# Substitutions in a minibinder directed at CueR

The target was CueR, a helix-turn-helix transcriptional regulator from Gammaproteobacteria. Its site was a largely helical surface where arginines lay beside hydrophobic side chains.

Target sequence: MNIGELAKQSGLAASRIRFYEAEGLISQVGRQANGYRRYAPEALQTLQLIQSAQQAGFTLQELKALMPVEGEHKREELIEGLERKVAQIEVMQEQLAQSKARLRAVIETVRSHPEDMPCSMGKKQVQLALSSKPQANSPKLDT

Starting 90-residue minibinder: MSELEKALLELKKFAEEEVKKYKGDIVKVDVFPVVEEINLLGVVLALENKKGDDAFGNLGSKLTEEEILNNQDKLKEKVKEFVKKVMENQ

A model of the two together, with the target as the first chain:
Amino acid sequence: MNIGELAKQSGLAASRIRFYEAEGLISQVGRQANGYRRYAPEALQTLQLIQSAQQAGFTLQELKALMPVEGEHKREELIEGLERKVAQIEVMQEQLAQSKARLRAVIETVRSHPEDMPCSMGKKQVQLALSSKPQANSPKLDT
Amino acid sequence: MSELEKALLELKKFAEEEVKKYKGDIVKVDVFPVVEEINLLGVVLALENKKGDDAFGNLGSKLTEEEILNNQDKLKEKVKEFVKKVMENQ
């Protein structure tokens, strides 16, 4: 199928499809004698996989490592890459749960603060509530 | 249309106007996001010439949607830099 048909069936702009080809993620493409790109039917399945994997948080760099341009995917390497992504997600889930719990504790501390308690004592109670297991892996706060 | 889609469309329109400032053979402009991490995006500018050749530039990396919405001026400066680079090297 041509690029226009592939774009229509995938729902992606042709420029994005060519970007994936340039990145080495689409290998099911040939040139006809007239110079036009012709995509094998498998290209649509590959594009759908790329879209789904990106929605699951795979980077294009990770996908390139798992989907070599000139080779078959090695089943074991693919499984290991998927398992690493699941583990990354599980770590982030735990960190978010811990952040949620810390914020809940702060809210309760603020709500239960006696009116006659010194402001410095209230700040200490908030600091203690926030000092449980650290959010050291909180992503992208290094700026 | 989402706020992200509106912001990307604004960048595309800005890039189309930047291309017009040059005598060249760019016929198509596109701007689209790429997932770089969970909830972090790269922003790609694509330029296509009359021969069907593509040039791809990265306007920004590891950005949240909020960062894209709030940093339009910085992203537009990256558009200017990339368009200039492409059009001067034709």
């Amino acid at each position: 199928m041509n690029i226009g048909e592939l774009a229509k069936q995938s729902g992606l702009a042709a420029s994005r499809i060519r970007f994936y080809e340039a990145e080495g993620l689409i290998s099911q493409v040939g040139r006809q004698a007239n110079g036009y790109r012709r995509y094998a039917p498998e290209a649509l399945q590959t594009l759908q996989l790329i879209q789904s994997a990106q929605q699951a948080g795979f980077t294009l760099q990770e996908l390139k490592a798992l989907m070599p341009v000139e080779g078959e995917h090695k089943r074991e390497e693919l499984i290991e890459g998927l398992e690493r992504k699941v583990a990354q997600i599980e770590v982030m889930q735990e960190q978010l749960a811990q952040s949620k719990a810390r914020l809940r504790a702060v809210i309760e501390t603020v709500r239960s603060h006696p009116e006659d308690m010194p402001c410095s004592m209230g700040k200490k109670q908030v600091q203690l509530a926030l000092s449980s297991k650290p959010q050291a892996n909180s992503p992208k706060l290094d700026t | 249309m989402s706020e992200l889609e509106k912001a990307l469309l604004e960048l595309k329109k800005f890039a189309e106007e930047e291309v017009k400032k040059y005598k060249g053979d760019i016929v198509k402009v596109d701007v689209f996001p790429v997932v770089e991490e969970i909830n972090l995006l790269g922003v790609v500018l694509a330029l296509e010439n009359k021969k069907g050749d593509d040039a791809f530039g990265n306007l920004g990396s590891k950005l949240t949607e909020e960062e894209i919405l709030n940093n339009q001026d910085k992203l537009k400066e990256k558009v200017k830099e990339f368009v200039k680079k492409v059009m001067e090297n034709q």

Three binder strands covered the site. Binder F32, V34, V44 and F56 surrounded target F19, while acidic residues met target S15 and R18. All structures and outcomes described here were computed, and no affinity was measured. Each round modified the best design so far, termed the reference, and was compared with it.

## Round 1: F32Y

Binder F32 lay against target R16 and F19. The F32Y variant was predicted to bind far worse. It could not be placed reliably on the target, possibly because the added hydroxyl found neither room nor a hydrogen-bond partner.

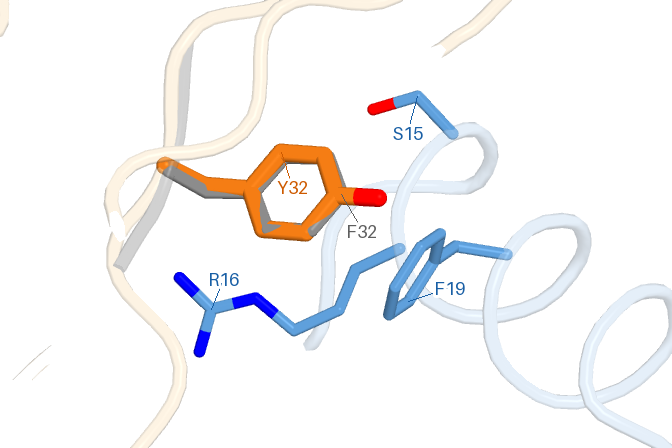
F32Y overlaid on the reference pose, with the old side chain gray, the new one orange and target S15, R16 and F19 blue. The close-ups each come from a single predicted structure, whose polar contacts are dashed; only those that persist from model to model count as bonds in the text.

## Round 2: D30N

Binder D30 touched target S15 and hydrogen-bonded to it. In the D30N variant, predicted recognition was poorer than in the reference, and the binding geometry was uncertain. Asparagine is similar in size but neutral, suggesting that negative charge mattered beside this arginine-bearing helix.

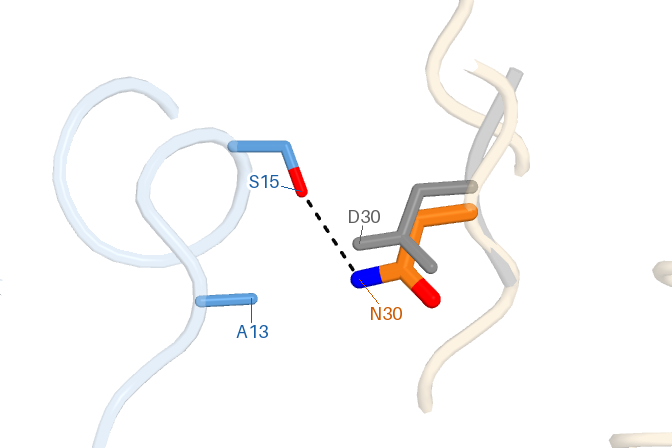
D30N with target A13 and S15.

## Round 3: F32Q and P33D

Binder F32 contacted target R16 and F19, whereas P33 only grazed R16. Once F32Q and P33D were made, the binder was expected to grip far more loosely. No dependable pose emerged. Loss of aromatic packing, altered strand geometry or both could have been responsible.

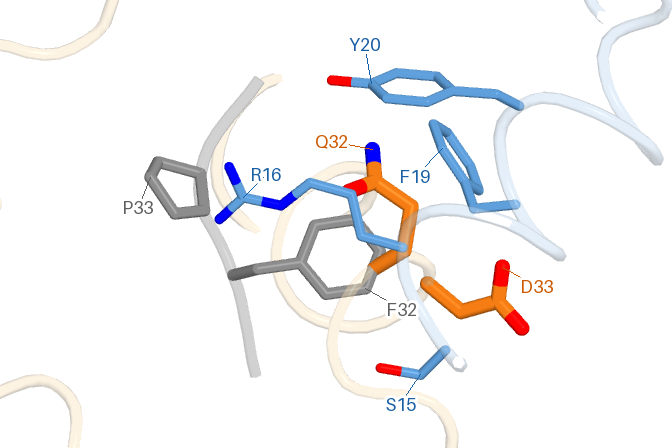
F32Q and P33D overlaid on the reference pose, with target S15, R16, F19 and Y20.

## Round 4: E48M and D54S

Binder E48 and D54 each formed a salt bridge with target R18. With E48M and D54S, the modelled hold was neither tighter nor looser, and the reference was retained. M48 rested against target S15, while S54 scarcely reached R18. New packing may have offset the lost salt bridges.

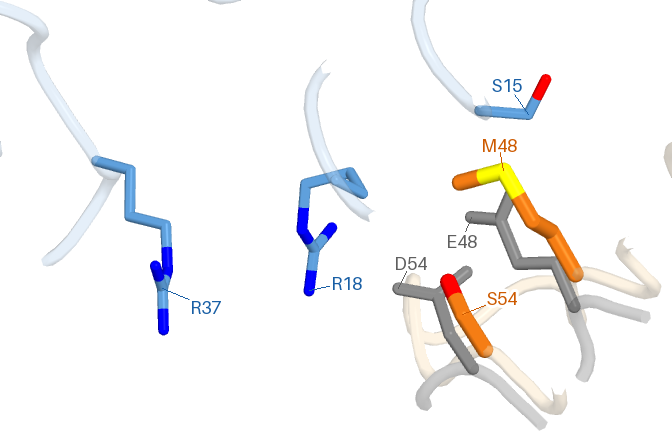
E48M and D54S with target S15, R18 and R37.

## Round 5: F56D

Binder F56 covered target R18, F19 and A22. F56D was expected to weaken binding greatly and gave no reliable pose. Any attraction to the arginine apparently could not replace the ring's broad nonpolar surface.

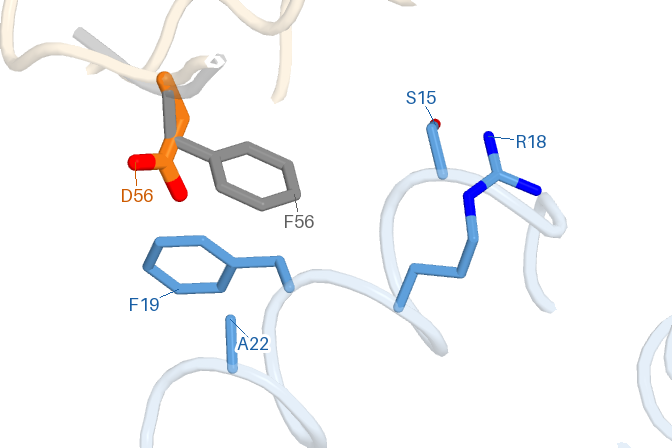
F56D overlaid on the reference pose, with target S15, R18, F19 and A22.

## Round 6: K28D and L40K

Neither binder K28, on the first strand, nor L40, on the second, contacted the target consistently. The K28D/L40K variant was predicted to bind better and became the reference. D28 lightly touched target S15 and R18, K40 made no steady contact, and binder E48 gained packing against R18. Reversing a positive charge near the arginine plausibly helped, although neither substitution was tested alone.

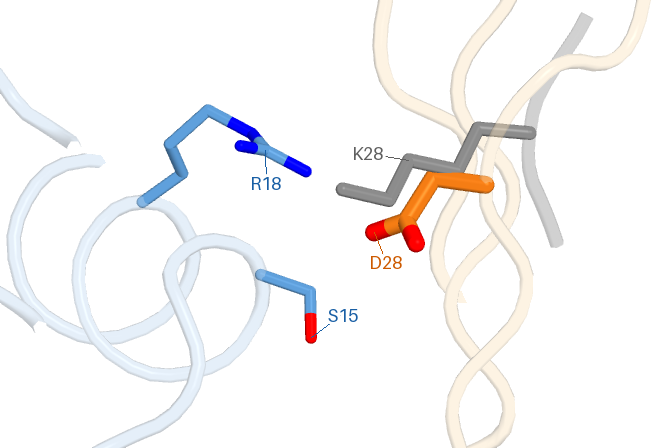
K28D with target S15 and R18.

## Round 7: V35L

Binder V35 sat against target Q54, G57 and F58, with a backbone hydrogen bond to Q54. In the V35L variant, computed recognition was far poorer than in the reference. Its placement was unresolved, so contacts could not explain the loss; valine's stronger preference for strands may have mattered.

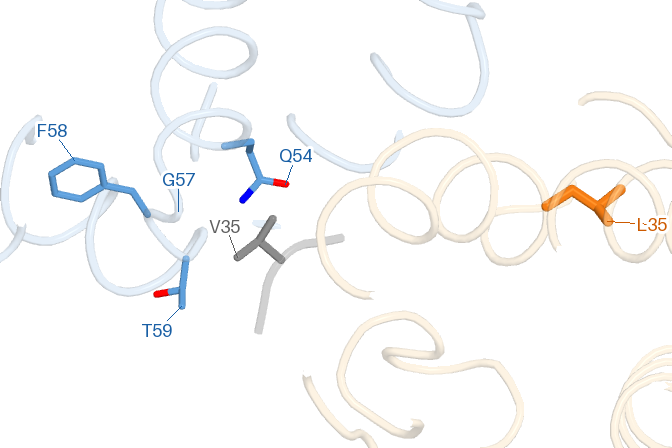
V35L overlaid on the reference pose, with target Q54, G57, F58 and T59.

## Round 8: E37L

Binder E37, on the first strand, only brushed target T59. Once E37L was made, the predicted grip was much looser, with no trustworthy pose. The marginal original contact did not account for so large an effect.

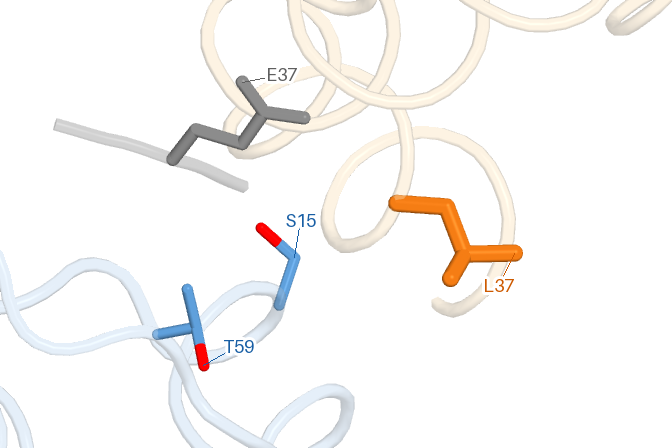
E37L overlaid on the reference pose, with target S15 and T59.

## Round 9: D54S

Binder D54, on the third strand, lay against target R18 and formed a salt bridge with it. D54S tightened the modelled hold and was carried forward. S54 hardly touched R18, but binder D28 gained packing against target A14 and S15, as did binder F56 against target A22. The smaller, neutral residue may have let the surrounding interface settle closer.

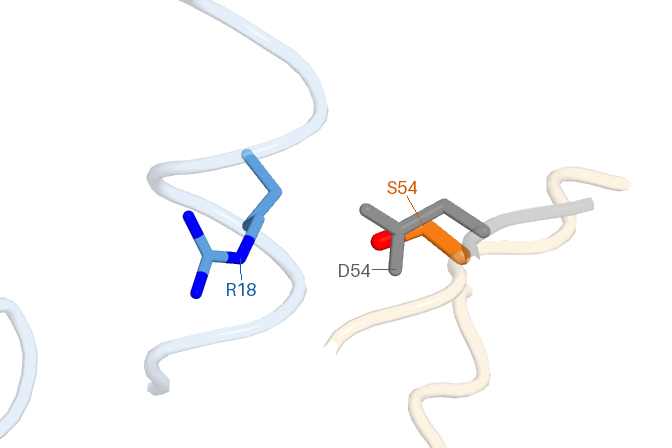
D54S with target R18.

## Round 10: P33S and V35Y

Binder P33 grazed target Q54, and V35 contacted target Q54, G57, F58 and T59. Together, P33S and V35Y were expected to weaken binding. S33 remained peripheral. Y35 gained a hydrogen bond between its backbone and that of target L60 but lost target F58, while binder V34 lost its packing against target F19. The bulky ring may have shifted the strand, although P33S could also have contributed.

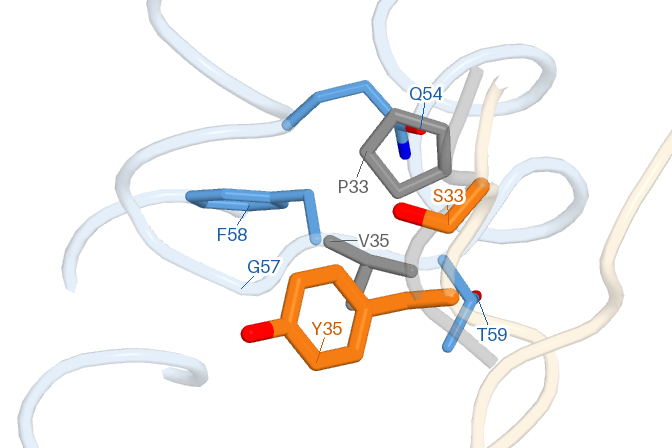
V35Y and P33S with target Q54, G57, F58 and T59.

## Round 11: E48M

Binder E48, on the second strand, engaged target R18 through packing and a salt bridge. The E48M variant was predicted to bind better and became the reference. M48 spanned target A14, S15 and R18, and binder S54 now rested against R18. A flexible nonpolar chain apparently suited this patch. The same residues at 48 and 54 had brought no gain in round 4, so their benefit probably depended on the K28D/L40K background.

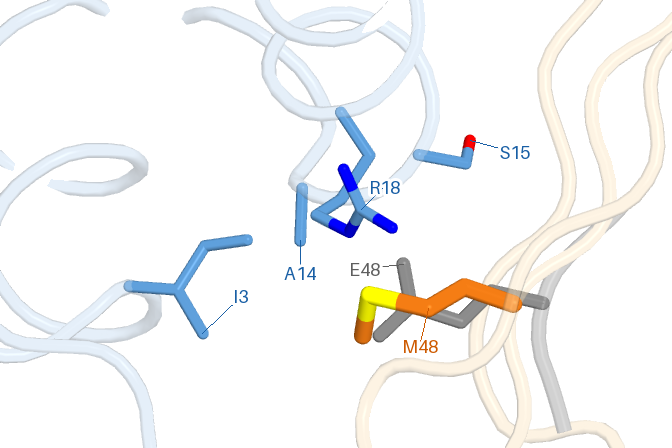
E48M with target I3, A14, S15 and R18.

## Round 12: D30E and V35E

Binder D30 touched target A13, with a backbone hydrogen bond to S15 and a salt bridge to R16. Binder V35 contacted target Q54 and the G57–T59 loop. In the D30E/V35E variant, predicted recognition was poorer than in the reference. E30 kept only the A13 contact. E35 retained the loop and gained a main-chain hydrogen bond with target L60, but lost both packing and hydrogen bonding to Q54. Either an overlong acid at 30 or a charge at 35 could have caused the decline.

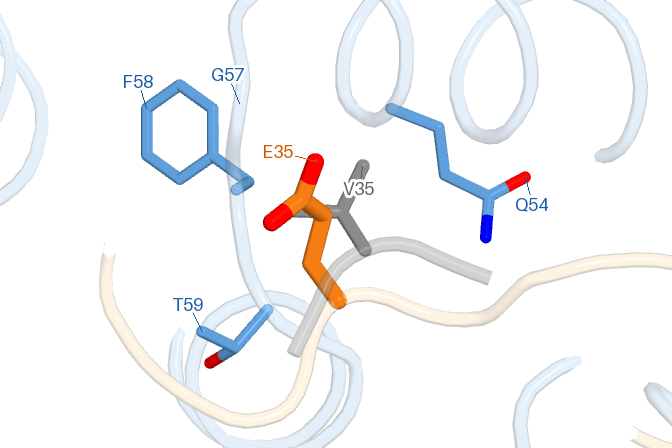
V35E with target Q54, G57, F58 and T59.

## Round 13: D28Q

Binder D28 lay against target A14 and S15, with hydrogen bonds to the serine and its backbone. Once D28Q was made, the binder was expected to grip more loosely. Q28 preserved the hydrogen bonding but lost the packing, and binder F56 lost its contact with target A22. Aspartate's compactness or charge therefore seemed important at the start of this target helix.

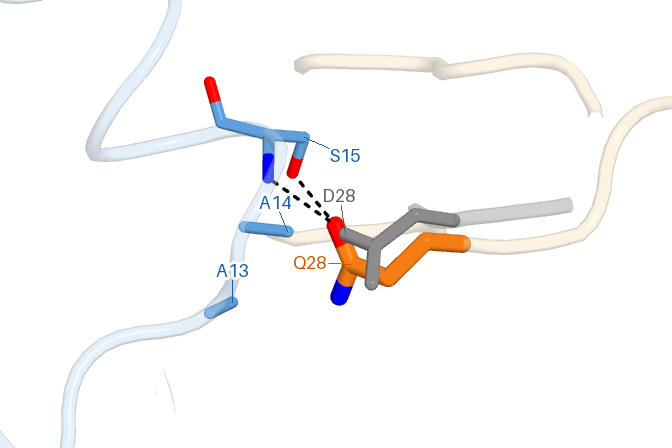
D28Q with target A13, A14 and S15.

## Round 14: V29R

Binder V29, between the two first-strand aspartates, made only glancing contact with target S15. V29R left the computed hold far looser and the pose undefined. The original contact explained little, but a long cationic chain might have disturbed the binder's fold or countered the neighbouring acids.

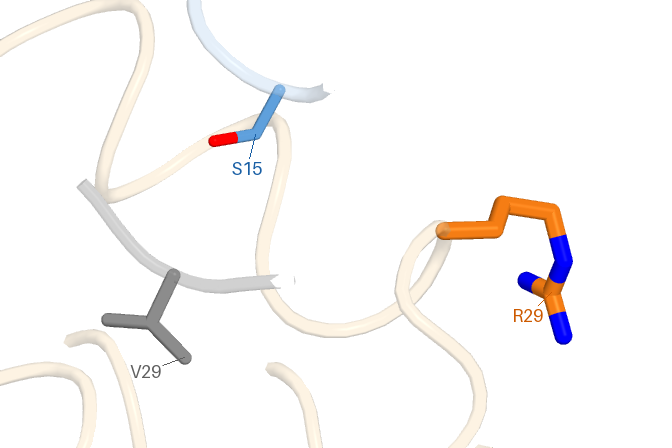
V29R overlaid on the reference pose, with target S15.

## Round 15: E36K

Binder E36 just reached target T59. E36K was expected to leave binding essentially unchanged and was not retained. K36 made the same faint contact, suggesting that charge mattered little at this position.

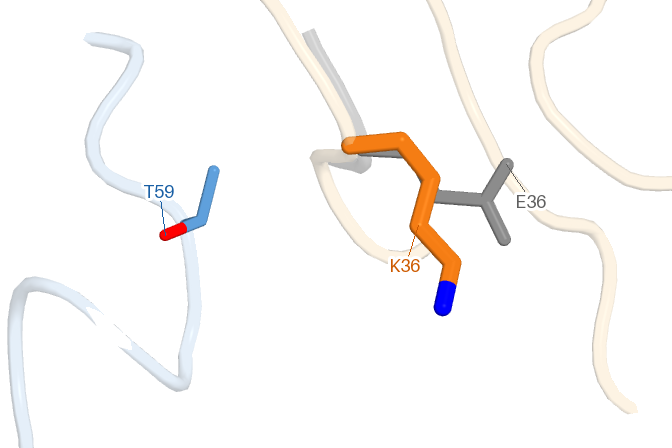
E36K with target T59.

## Round 16: N39S

Binder N39, in a loop, brushed target M92. The N39S variant was predicted to bind about as well as the reference and was not adopted. S39 had no persistent target contact, so the original one appeared dispensable.

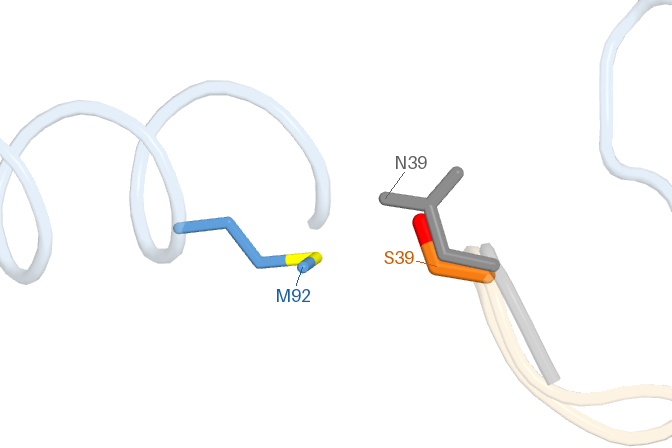
N39S with target M92.

## Round 17: G42R and S54N

Binder G42 had no consistent target contact, while S54 rested against target R18. In the G42R/S54N variant, predicted recognition roughly equalled that of the reference, which was kept. R42 grazed target F19 and N54 maintained the R18 packing, consistent with position 54 accepting another small, neutral residue.

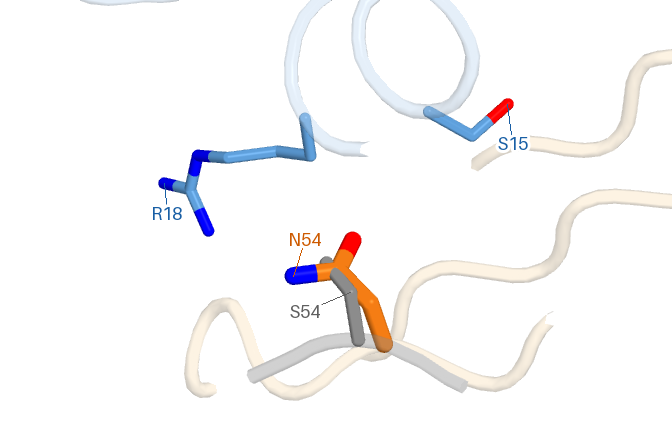
S54N with target S15 and R18.

## Final design: K28D, L40K, E48M and D54S

The best design was the reference established in round 11. Its interface was modelled with confidence, and it was predicted to bind far better than the starting design.

Final sequence: MSELEKALLELKKFAEEEVKKYKGDIVDVDVFPVVEEINKLGVVLALMNKKGDSAFGNLGSKLTEEEILNNQDKLKEKVKEFVKKVMENQ

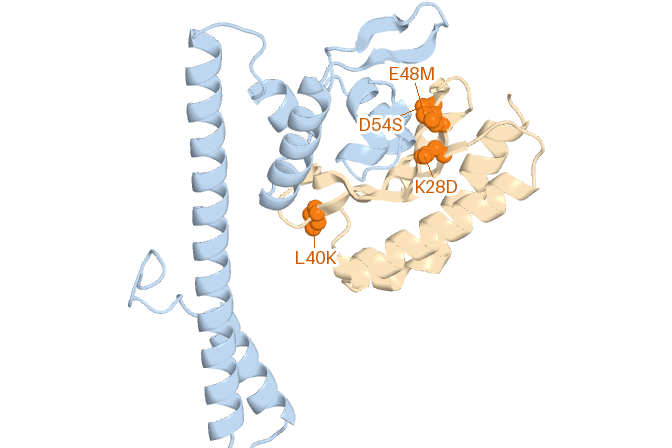
The final complex, with the target pale blue, the binder pale orange and side chains differing from the start as orange spheres.

## What the predictions favored against CueR

The predictions favored a hydrophobic cluster of binder F32, V34, V44 and F56 around target F19, with phenylalanine preferred at 32 and 56. Compact V35 suited target Q54 and the G57–T59 loop, and binder I38 extended the interface to target M92.

Along target A13–R16, short acidic side chains were preferred at binder positions 28 and 30. Given D28 and K40, target R18 was better served by packing from binder M48 and a small neutral residue at 54 than by salt bridges from those positions. Binder G52 also made a backbone hydrogen bond to that arginine.

Binder positions 36 and 39 tolerated the substitutions tried. The predictions argued against adding polarity at 32 or 56, enlarging 35, and neutralizing or lengthening the aspartates, although some of that evidence came from paired substitutions. They also strongly disfavored arginine at 29 and leucine at 37, even though the original residues there scarcely contacted the target.